User: A tyrosine sits in a loop of my target, the response regulatory domain-containing protein from an unclassified Bacteriovorax, at a site that mixes acidic and hydrophobic side chains. What does an antibody Fv need to bind there?

Target: MTGKYKFLLVDDEPDIREIYEIFLSNILGKDFKFHFFLNGEECMKFMQNNCTPEDKVFVITDINMPVMDGFTLLKNLKESFQKVEVALCSAYDTNDYKCKGRDLGAIEFLPKPVDFERVASMIEERISS

Starting Fv: VH: EVQLQESGPSLVKPSQTLSLTCSVTGDSITSGEWSWIRKFPGNKLEYMGYITYMGSTYYHPSLKSRISITRDTSKNQHYLQLSSVTTEDTATYYCANLRLDYWGEGTLVTVSA VL: DIVLTQSPATLSVTPGDSVSLSCRASQSVIYSLHWYQQKSHESPRLLIKYMILLASGIPSRFSGSGSGTDFTLSINSVETEDFGMYFCQQGNVNQTTFGGGTKLEIK

Co-folded model of the target and the binder:
């Protein structure tokens, strides 16, 4: 595991897990691990059962998802785990979504398709700190 | 299991509004996101836009002033409207899910005086 | 818009031949490149997702490869049912575009 940091990925498309595994293991090495969830509700359950407010957690979540969307997930995460860092991921080309994410406390807005060099850089910064 | 079927007129006059319906069976339209695509003569495919499960819409910029995608969850249908059509809008129109792994059968719409 | 250029426009082969179809993007599409087959009077059928992932129910003679701007669909030992049009598609939502297609036909 990556020591103190936990890395969570949320996307309603199962194939995206496999894509993340392929690209991130190529860049960060096969020892890199992350947790993948198909919706925000599963991610919240994981956080509630496995994490405390003291834990270092970085979440990358899609916005448009069934069950619990990425904005609702972001809001719920910041209410219960104020130190959690959340990046939103979206194919939407609108300033409204960027502004809404920022106002809810997202640290980054990642356009789709995801740039894995960018994501890997964000992860490396957290591992090496 | 999920099936999509387009319906609507096969002939539309220039300057009119093209209106098509996509009927979804085998799943609720509120659990998915839905797209419209068209295929021109000569095999050129154009992605037109989609509607999210929350009802938000996104349109190809070249169509943005003329296109509307809406839905009626009680009928499990979503709709395409394309205003001010010309003969250049003659195409086979498909509905599909957002990931484009379920496609309707397609419906040919001819725009002719 | 990102332009996808497919080559060749037509590929004439004998059943049993192995072939490669090219898709070139005007800008990097990272991983968001998909392949479809369309036979006469049918709707498009997804073959390959995200450059390399075989779609459900698709025979293993189909495979995808490539990176960045250059992508290839390969068919090992073409069968008579494989003749038709092949399209590449990039992106999702606002940025989705399709290639012009390659027609695979019997020689």
């Amino acid at each position: 595991m990556t020591g103190k940091y936990k890395f969570l990925l949320v996307d309603d498309e199962p194939d995206i897990r496999e894509i993340y595994e392929i690209f991130l293991s190529n860049i960060l090495g096969k020892d890199f691990k992350f947790h993948f969830f198909l919706n925000g509700e599963e991610c919240m359950k994981f956080m509630q059962n496995n994490c405390t407010p003291e834990d270092k957690v970085f979440v990358i979540t899609d916005i448009n998802m069934p069950v619990m969307d990425g904005f609702t997930l972001l809001k719920n995460l910041k209410e219960s785990f104020q130190k959690v860092e959340v990046a939103l991921c979206s194919a939407y080309d609108t300033n409204d979504y960027k502004c809404k994410g920022r106002d809810l406390g997202a640290i980054e807005f990642l356009p789709k398709p995801v740039d894995f060099e960018r994501v890997a850089s964000m992860i490396e910064e957290r591992i090496s700190s | 299991e999920v099936q999509l079927q387009e319906s609507g007129p096969s002939l539309v006059k220039p300057s009119q509004t093209l209106s098509l319906t996509c009927s979804v069976t085998g799943d609720s339209i509120t659990s998915g996101e839905w797209s419209w695509i068209r295929k021109f003569p000569g095999n050129k495919l154009e992605y037109m836009g989609y509607i999210t499960y929350m009802g938000s819409t996104y349109y190809h910029p070249s169509l943005k002033s003329r296109i509307s995608i809406t839905r009626d969850t009680s009928k499990n249908q979503h709709y395409l409207q394309l205003s001010s059509v010309t003969t250049e809008d003659t195409a086979t129109y498909y509905c599909a899910n957002l990931r484009l792994d379920y496609w309707g059968e397609g419906t040919l719409v001819t725009v002719s005086a | 818009d990102i332009v996808l250029t497919q080559s060749p426009a037509t590929l004439s082969v004998t059943p049993g031949d192995s072939v490669s179809l090219s898709c070139r993007a005007s800008q990097s599409v990272i991983y968001s490149l998909h392949w479809y087959q369309q036979k006469s009077h049918e709707s498009p059928r997804l073959l390959i997702k995200y450059m390399i992932l075989l779609a459900s129910g698709i025979p293993s003679r189909f495979s995808g490869s490539g990176s960045g701007t250059d992508f290839t669909l390969s068919i090992n030992s073409v069968e008579t049912e494989d003749f038709g049009m092949y399209f590449c598609q990039q992106g999702n939502v606002n940025q989705t575009t399709f290639g012009g297609g390659t027609k695979l036909e019997i020689k």

Reply: The structures and binding outcomes here are predictions, with no measured affinities behind them. That tyrosine, target Y92, lies against VH Y50 and VH T52. Numbering is sequential along each chain, and residues without a VH or VL label are the target's. Each variant is built on and compared with the reference, the best design so far.

User: What happens with VH R99A and VL Y31I?

Reply: Predicted affinity is far lower, and no reliable pose emerges. VH R99 forms salt bridges with D12 and E13, while VL Y31 nestles among I19, F23, P113, V114 and F116 and hydrogen-bonds to the V114 backbone. Neither replacement side chain can make those polar bonds, so either loss may be responsible.

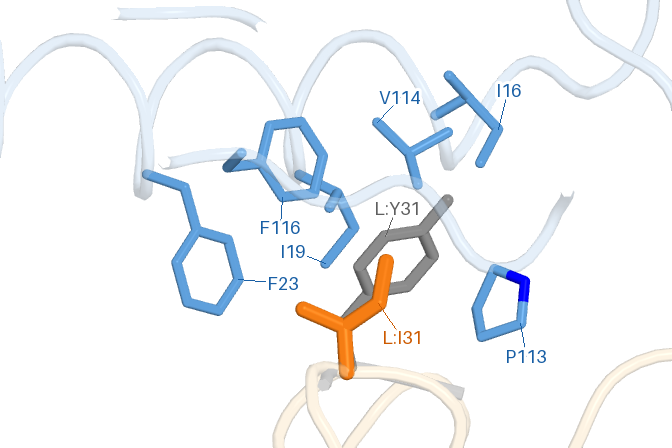
VL Y31I near I19, F23 and V114, with the old side chain gray, the new one orange and target residues blue. In every panel, a dashed line is a polar contact in that particular model; the text follows the consensus of the predictions, so the two can differ.

User: And VH E33D and VH Y53E with VL I52K and VL Q95D?

Reply: Computed binding goes down sharply, leaving the pose uncertain. VH Y53 rests on N64, M65 and P66, whereas the other positions touch little or nothing. Trading that ring for a carboxylate near an acidic surface is a plausible cause.

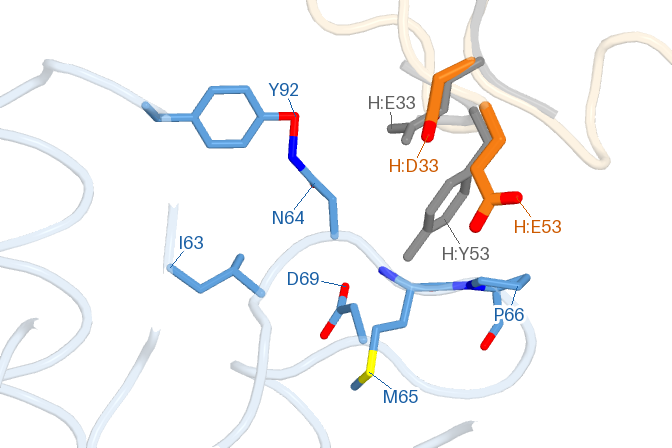
VH Y53E and VH E33D, overlaid on the reference pose near N64, P66 and Y92.

User: How about VH E33M with VH R99H?

Reply: The pair is predicted to be harmful. The methionine gains contact with N64 and the histidine hydrogen-bonds to E13, but the arginine's salt bridges disappear, and VL M51 leaves F23.

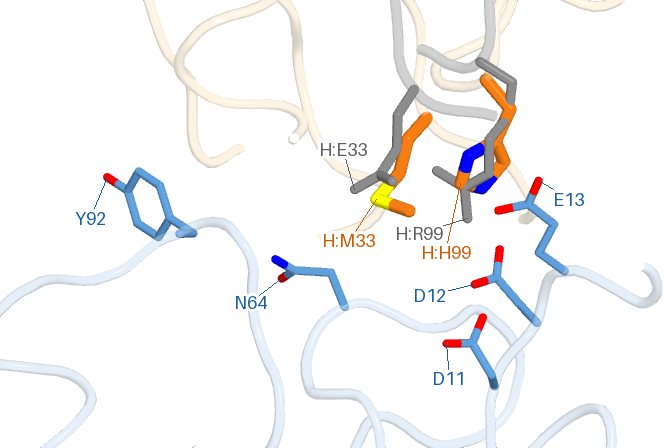
VH R99H and VH E33M with D12, E13, N64 and Y92.

User: What if VH R99H comes with VH Y58G?

Reply: Predicted affinity is higher, and this becomes the reference. The histidine lies against E13, which gains a salt bridge from VL K49, perhaps compensating for the arginine. VH position 58 has no stable contact before or after. The arginine is evidently replaceable, but the histidine's outcome depends on its partner mutation.

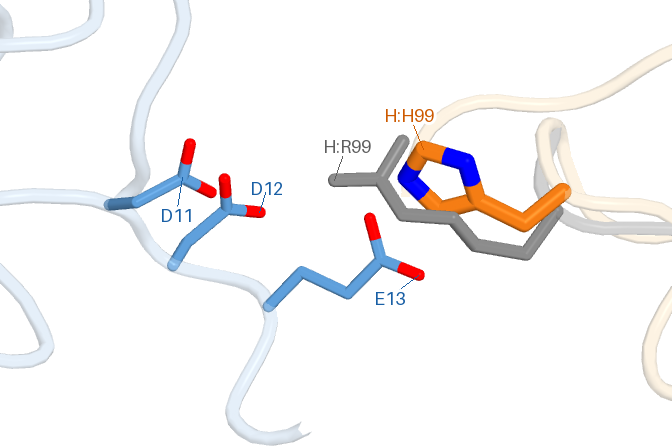
VH R99H beside D12 and E13.

User: What do VL K49P and VL Y50S do?

Reply: They are computed to be strongly unfavorable, with no dependable pose. VL K49 pairs with E13 and D15, and VL Y50 hydrogen-bonds to E13 while covering D15, I16 and I19. Proline lacks the charge, and serine probably lacks the reach.

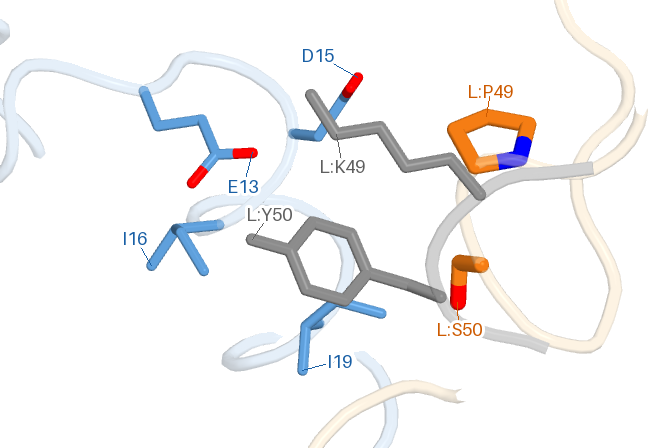
VL Y50S and VL K49P, overlaid on the reference pose near E13, D15 and I19.

User: And VH L98R with VL Y31D?

Reply: Computed binding goes far down. The arginine gains a salt bridge to D12, but the aspartate keeps only F23 of the tyrosine's partners and loses the backbone hydrogen bond. A short, charged side chain likely suits that hydrophobic patch poorly.

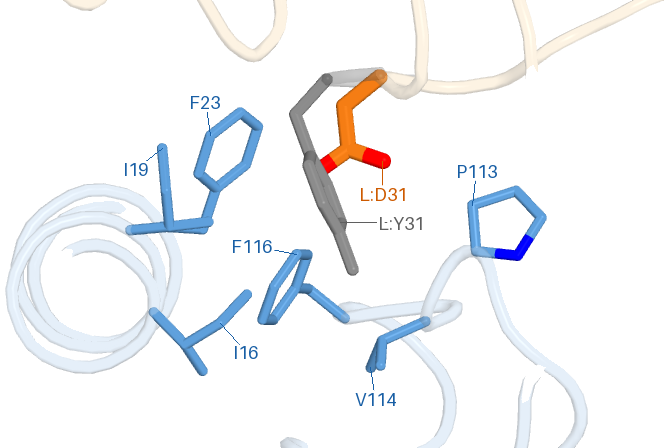
VL Y31D with I19, F23, V114 and F116.

User: What about VH T52V and VL Y50R?

Reply: Predicted affinity is much lower, and the placement is unclear. VH T52 touches Y92, and valine is similar in size. Arginine might complement E13 and D15, but probably cannot replace the ring's fit against I16 and I19.

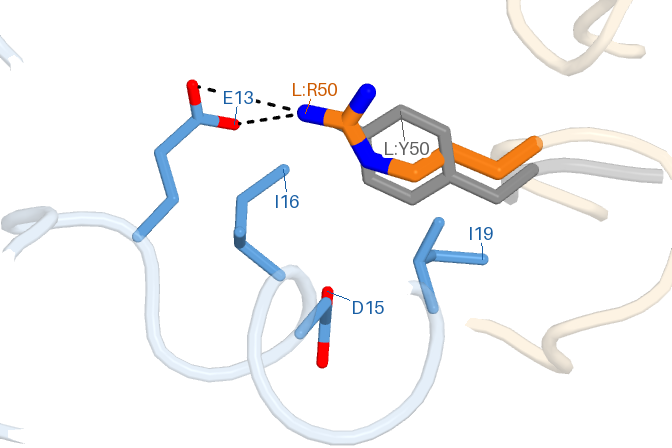
VL Y50R among E13, D15, I16 and I19.

User: VL I30V with VL L53P?

Reply: This is predicted to be very harmful. VL position 30 shifts from P113 to F23, and VL M51 loses F23. Proline gives up the leucine's contacts with D15, E18 and I19, which may loosen the hold on that helix.

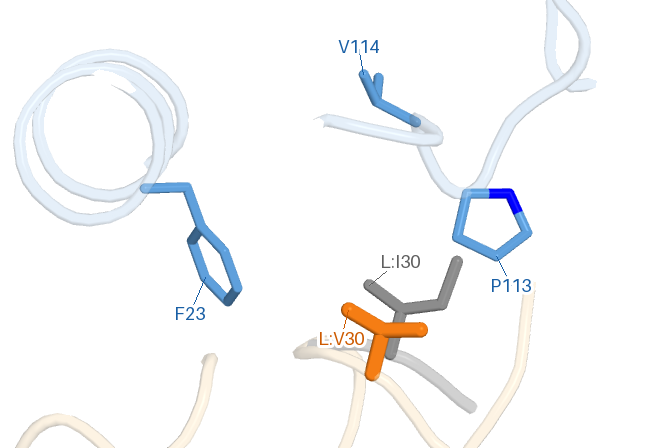
VL I30V near F23 and P113.

User: Suppose VH L98V joins VL Y31F, VL Y50N and VL V93F?

Reply: Computed binding goes down steeply, without a trustworthy pose. The hydroxyl that can bond to V114 and the ring covering I16 and I19 vanish together, while a bulkier residue replaces the valine beside A91 and Y92. Their effects cannot be separated.

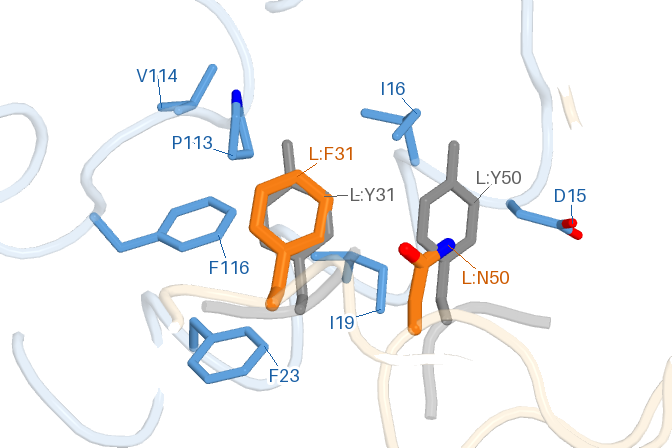
VL Y31F and VL Y50N with D15, I19, F23 and V114.

User: How do VH S56G, VL K49Y, VL L53D and VL N92F fare?

Reply: They are computed to be highly unfavorable, and the pose is unresolved. The lysine's charge no longer complements E13 and D15, and aspartate replaces a leucine beside D15 and E18, so repulsion is plausible. Phenylalanine might also crowd A91, which the asparagine touches.

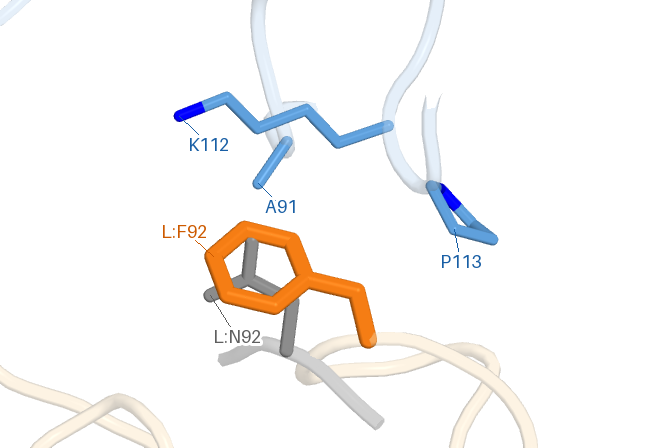
VL N92F near A91, K112 and P113.

User: And VH Y53H with VL Y50P?

Reply: Predicted affinity is far lower, with no clear binding mode. In this reference VH Y53 hydrogen-bonds to D12, which the shorter histidine may not reach. Proline also removes the VL ring and its hydrogen bond to E13.

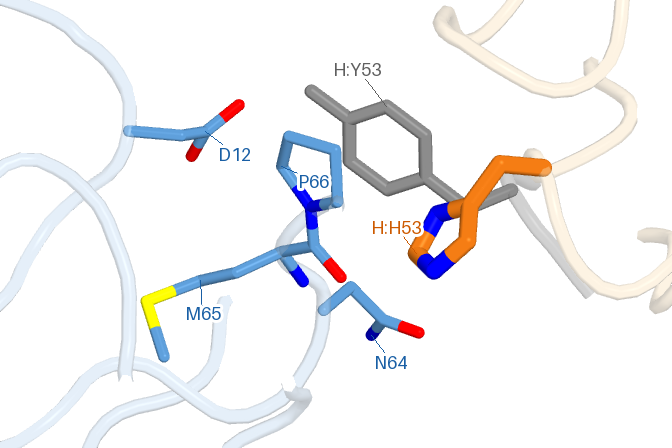
VH Y53H, overlaid on the reference pose near D12, N64 and P66.

User: What about VL Y31F with VL L53Q?

Reply: That is predicted to be severely harmful, and the new contacts are uncertain. Phenylalanine keeps the ring but cannot hydrogen-bond to V114. The hydroxyl may matter, though placing polar glutamine where leucine meets I19 could also explain it.

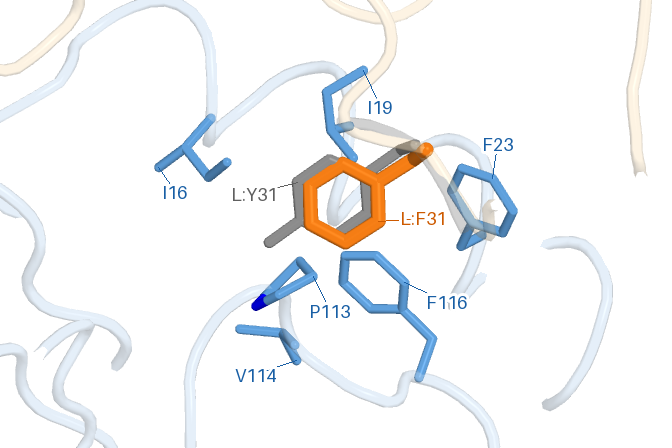
VL Y31F beside F23, P113 and V114.

User: And VL Y31F with VL L53G, VH T52V and VH Y53T?

Reply: Computed binding again goes far down, with no settled pose. Besides the missing hydroxyl, glycine offers the helix no side chain, and threonine is probably too small to cover N64, M65 and P66.

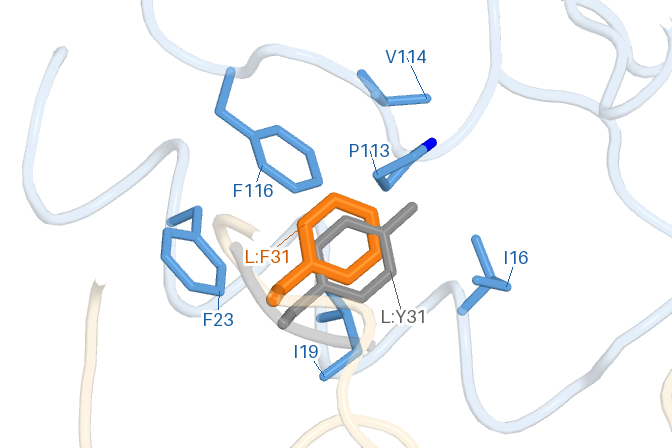
VL Y31F with I19, V114 and F116.

User: What does VH Y53F do alongside VL Y50Q?

Reply: The combination is computed to be very unfavorable and cannot be placed reliably. Phenylalanine lacks the hydroxyl for D12. Glutamine might still bond to E13, but offers I16 and I19 no aromatic face.

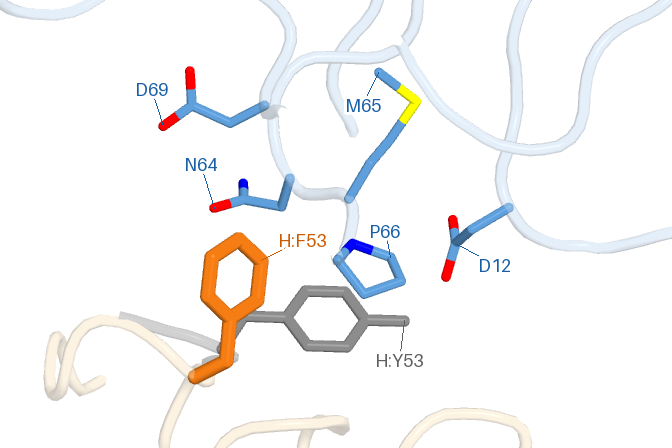
VH Y53F, overlaid on the reference pose near D12, M65 and P66.

User: How about VL I30L and VL G91P?

Reply: Computed binding goes up, so both carry forward. The leucine keeps P113 and also reaches D115. VL position 91 has no lasting contact either way, though proline may stiffen its loop. Elsewhere, VL I52 meets I22 and VL N94 bonds to the A91 backbone, while VL Y50 loses D15, VL M51 loses F23 and VL N92 loses A91. Neither mutation can take sole credit.

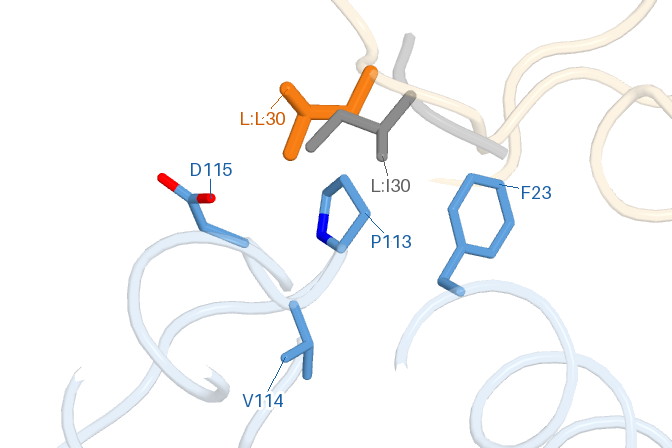
VL I30L near P113 and D115.

User: And VH L100G with VL I52L, VL N94P and VL Q95H?

Reply: The set is predicted to be helpful and becomes the reference. VL L52 keeps I22, the proline gives up the A91 hydrogen bond, and the other mutated positions make no steady contact. VL Y50 regains D15 and VL N92 meets P113, while VL K49 loses its bridge to E13. These exchanges do not clearly explain the gain.

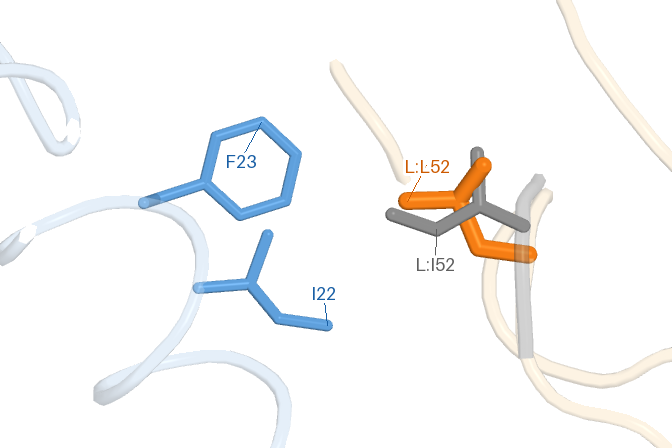
VL I52L beside I22 and F23.

User: What about VH E33W with VH Y50L?

Reply: Predicted affinity is much lower, so the reference stays. Tryptophan touches N64 and Y92 but loses the glutamate's hydrogen bond to Y92, and leucine only grazes the ring that VH Y50 lies against. VL Y31 also loses packing against V114. A poorer fit around Y92 is a likely cause.

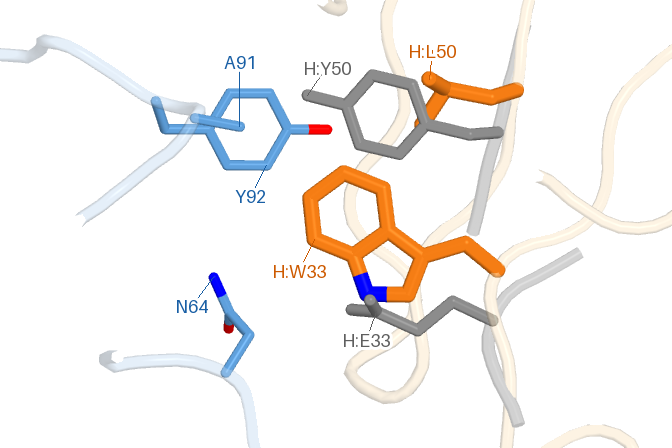
VH E33W and VH Y50L with N64, A91 and Y92.

User: Which design is best overall?

Reply: It carries VH Y58G, VH R99H and VH L100G with VL I30L, VL I52L, VL G91P, VL N94P and VL Q95H. Its predicted affinity is far higher than the start's, and its interface is modelled with confidence.

Final Fv: VH: EVQLQESGPSLVKPSQTLSLTCSVTGDSITSGEWSWIRKFPGNKLEYMGYITYMGSTGYHPSLKSRISITRDTSKNQHYLQLSSVTTEDTATYYCANLHGDYWGEGTLVTVSA VL: DIVLTQSPATLSVTPGDSVSLSCRASQSVLYSLHWYQQKSHESPRLLIKYMLLLASGIPSRFSGSGSGTDFTLSINSVETEDFGMYFCQQPNVPHTTFGGGTKLEIK

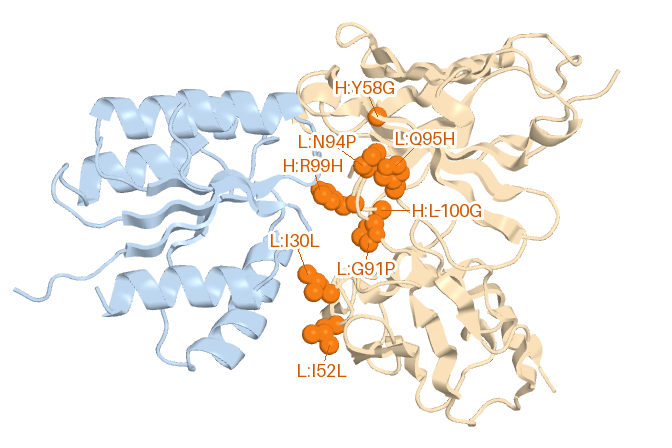
The whole final complex, with the target pale blue, the binder pale orange and side chains that differ from the start as orange spheres.

User: So what does this target want from a binder?

Reply: The predictions favor tyrosines that combine ring packing with a hydrogen bond: VL Y31 in the hydrophobic patch by V114, VL Y50 between E13 and I19, and VH Y53 between D12 and P66. Along the helix, they favor leucine at VL 53, a positive charge at VL 49 facing D15, and an aliphatic residue at VL 52 against I22. Leucine at VL 30 covers P113 and D115, and histidine suffices at VH 99. Y92 appears to want an aromatic neighbour at VH 50 and a hydrogen-bond partner at VH 33.

Because every variant combines mutations, these preferences are inferences. The predicted gains come from changes around an intact core, and the results argue against replacing its tyrosines, putting proline at VL 49, VL 50 or VL 53, or adding acidic side chains against the hydrophobic patch or the target's carboxylates.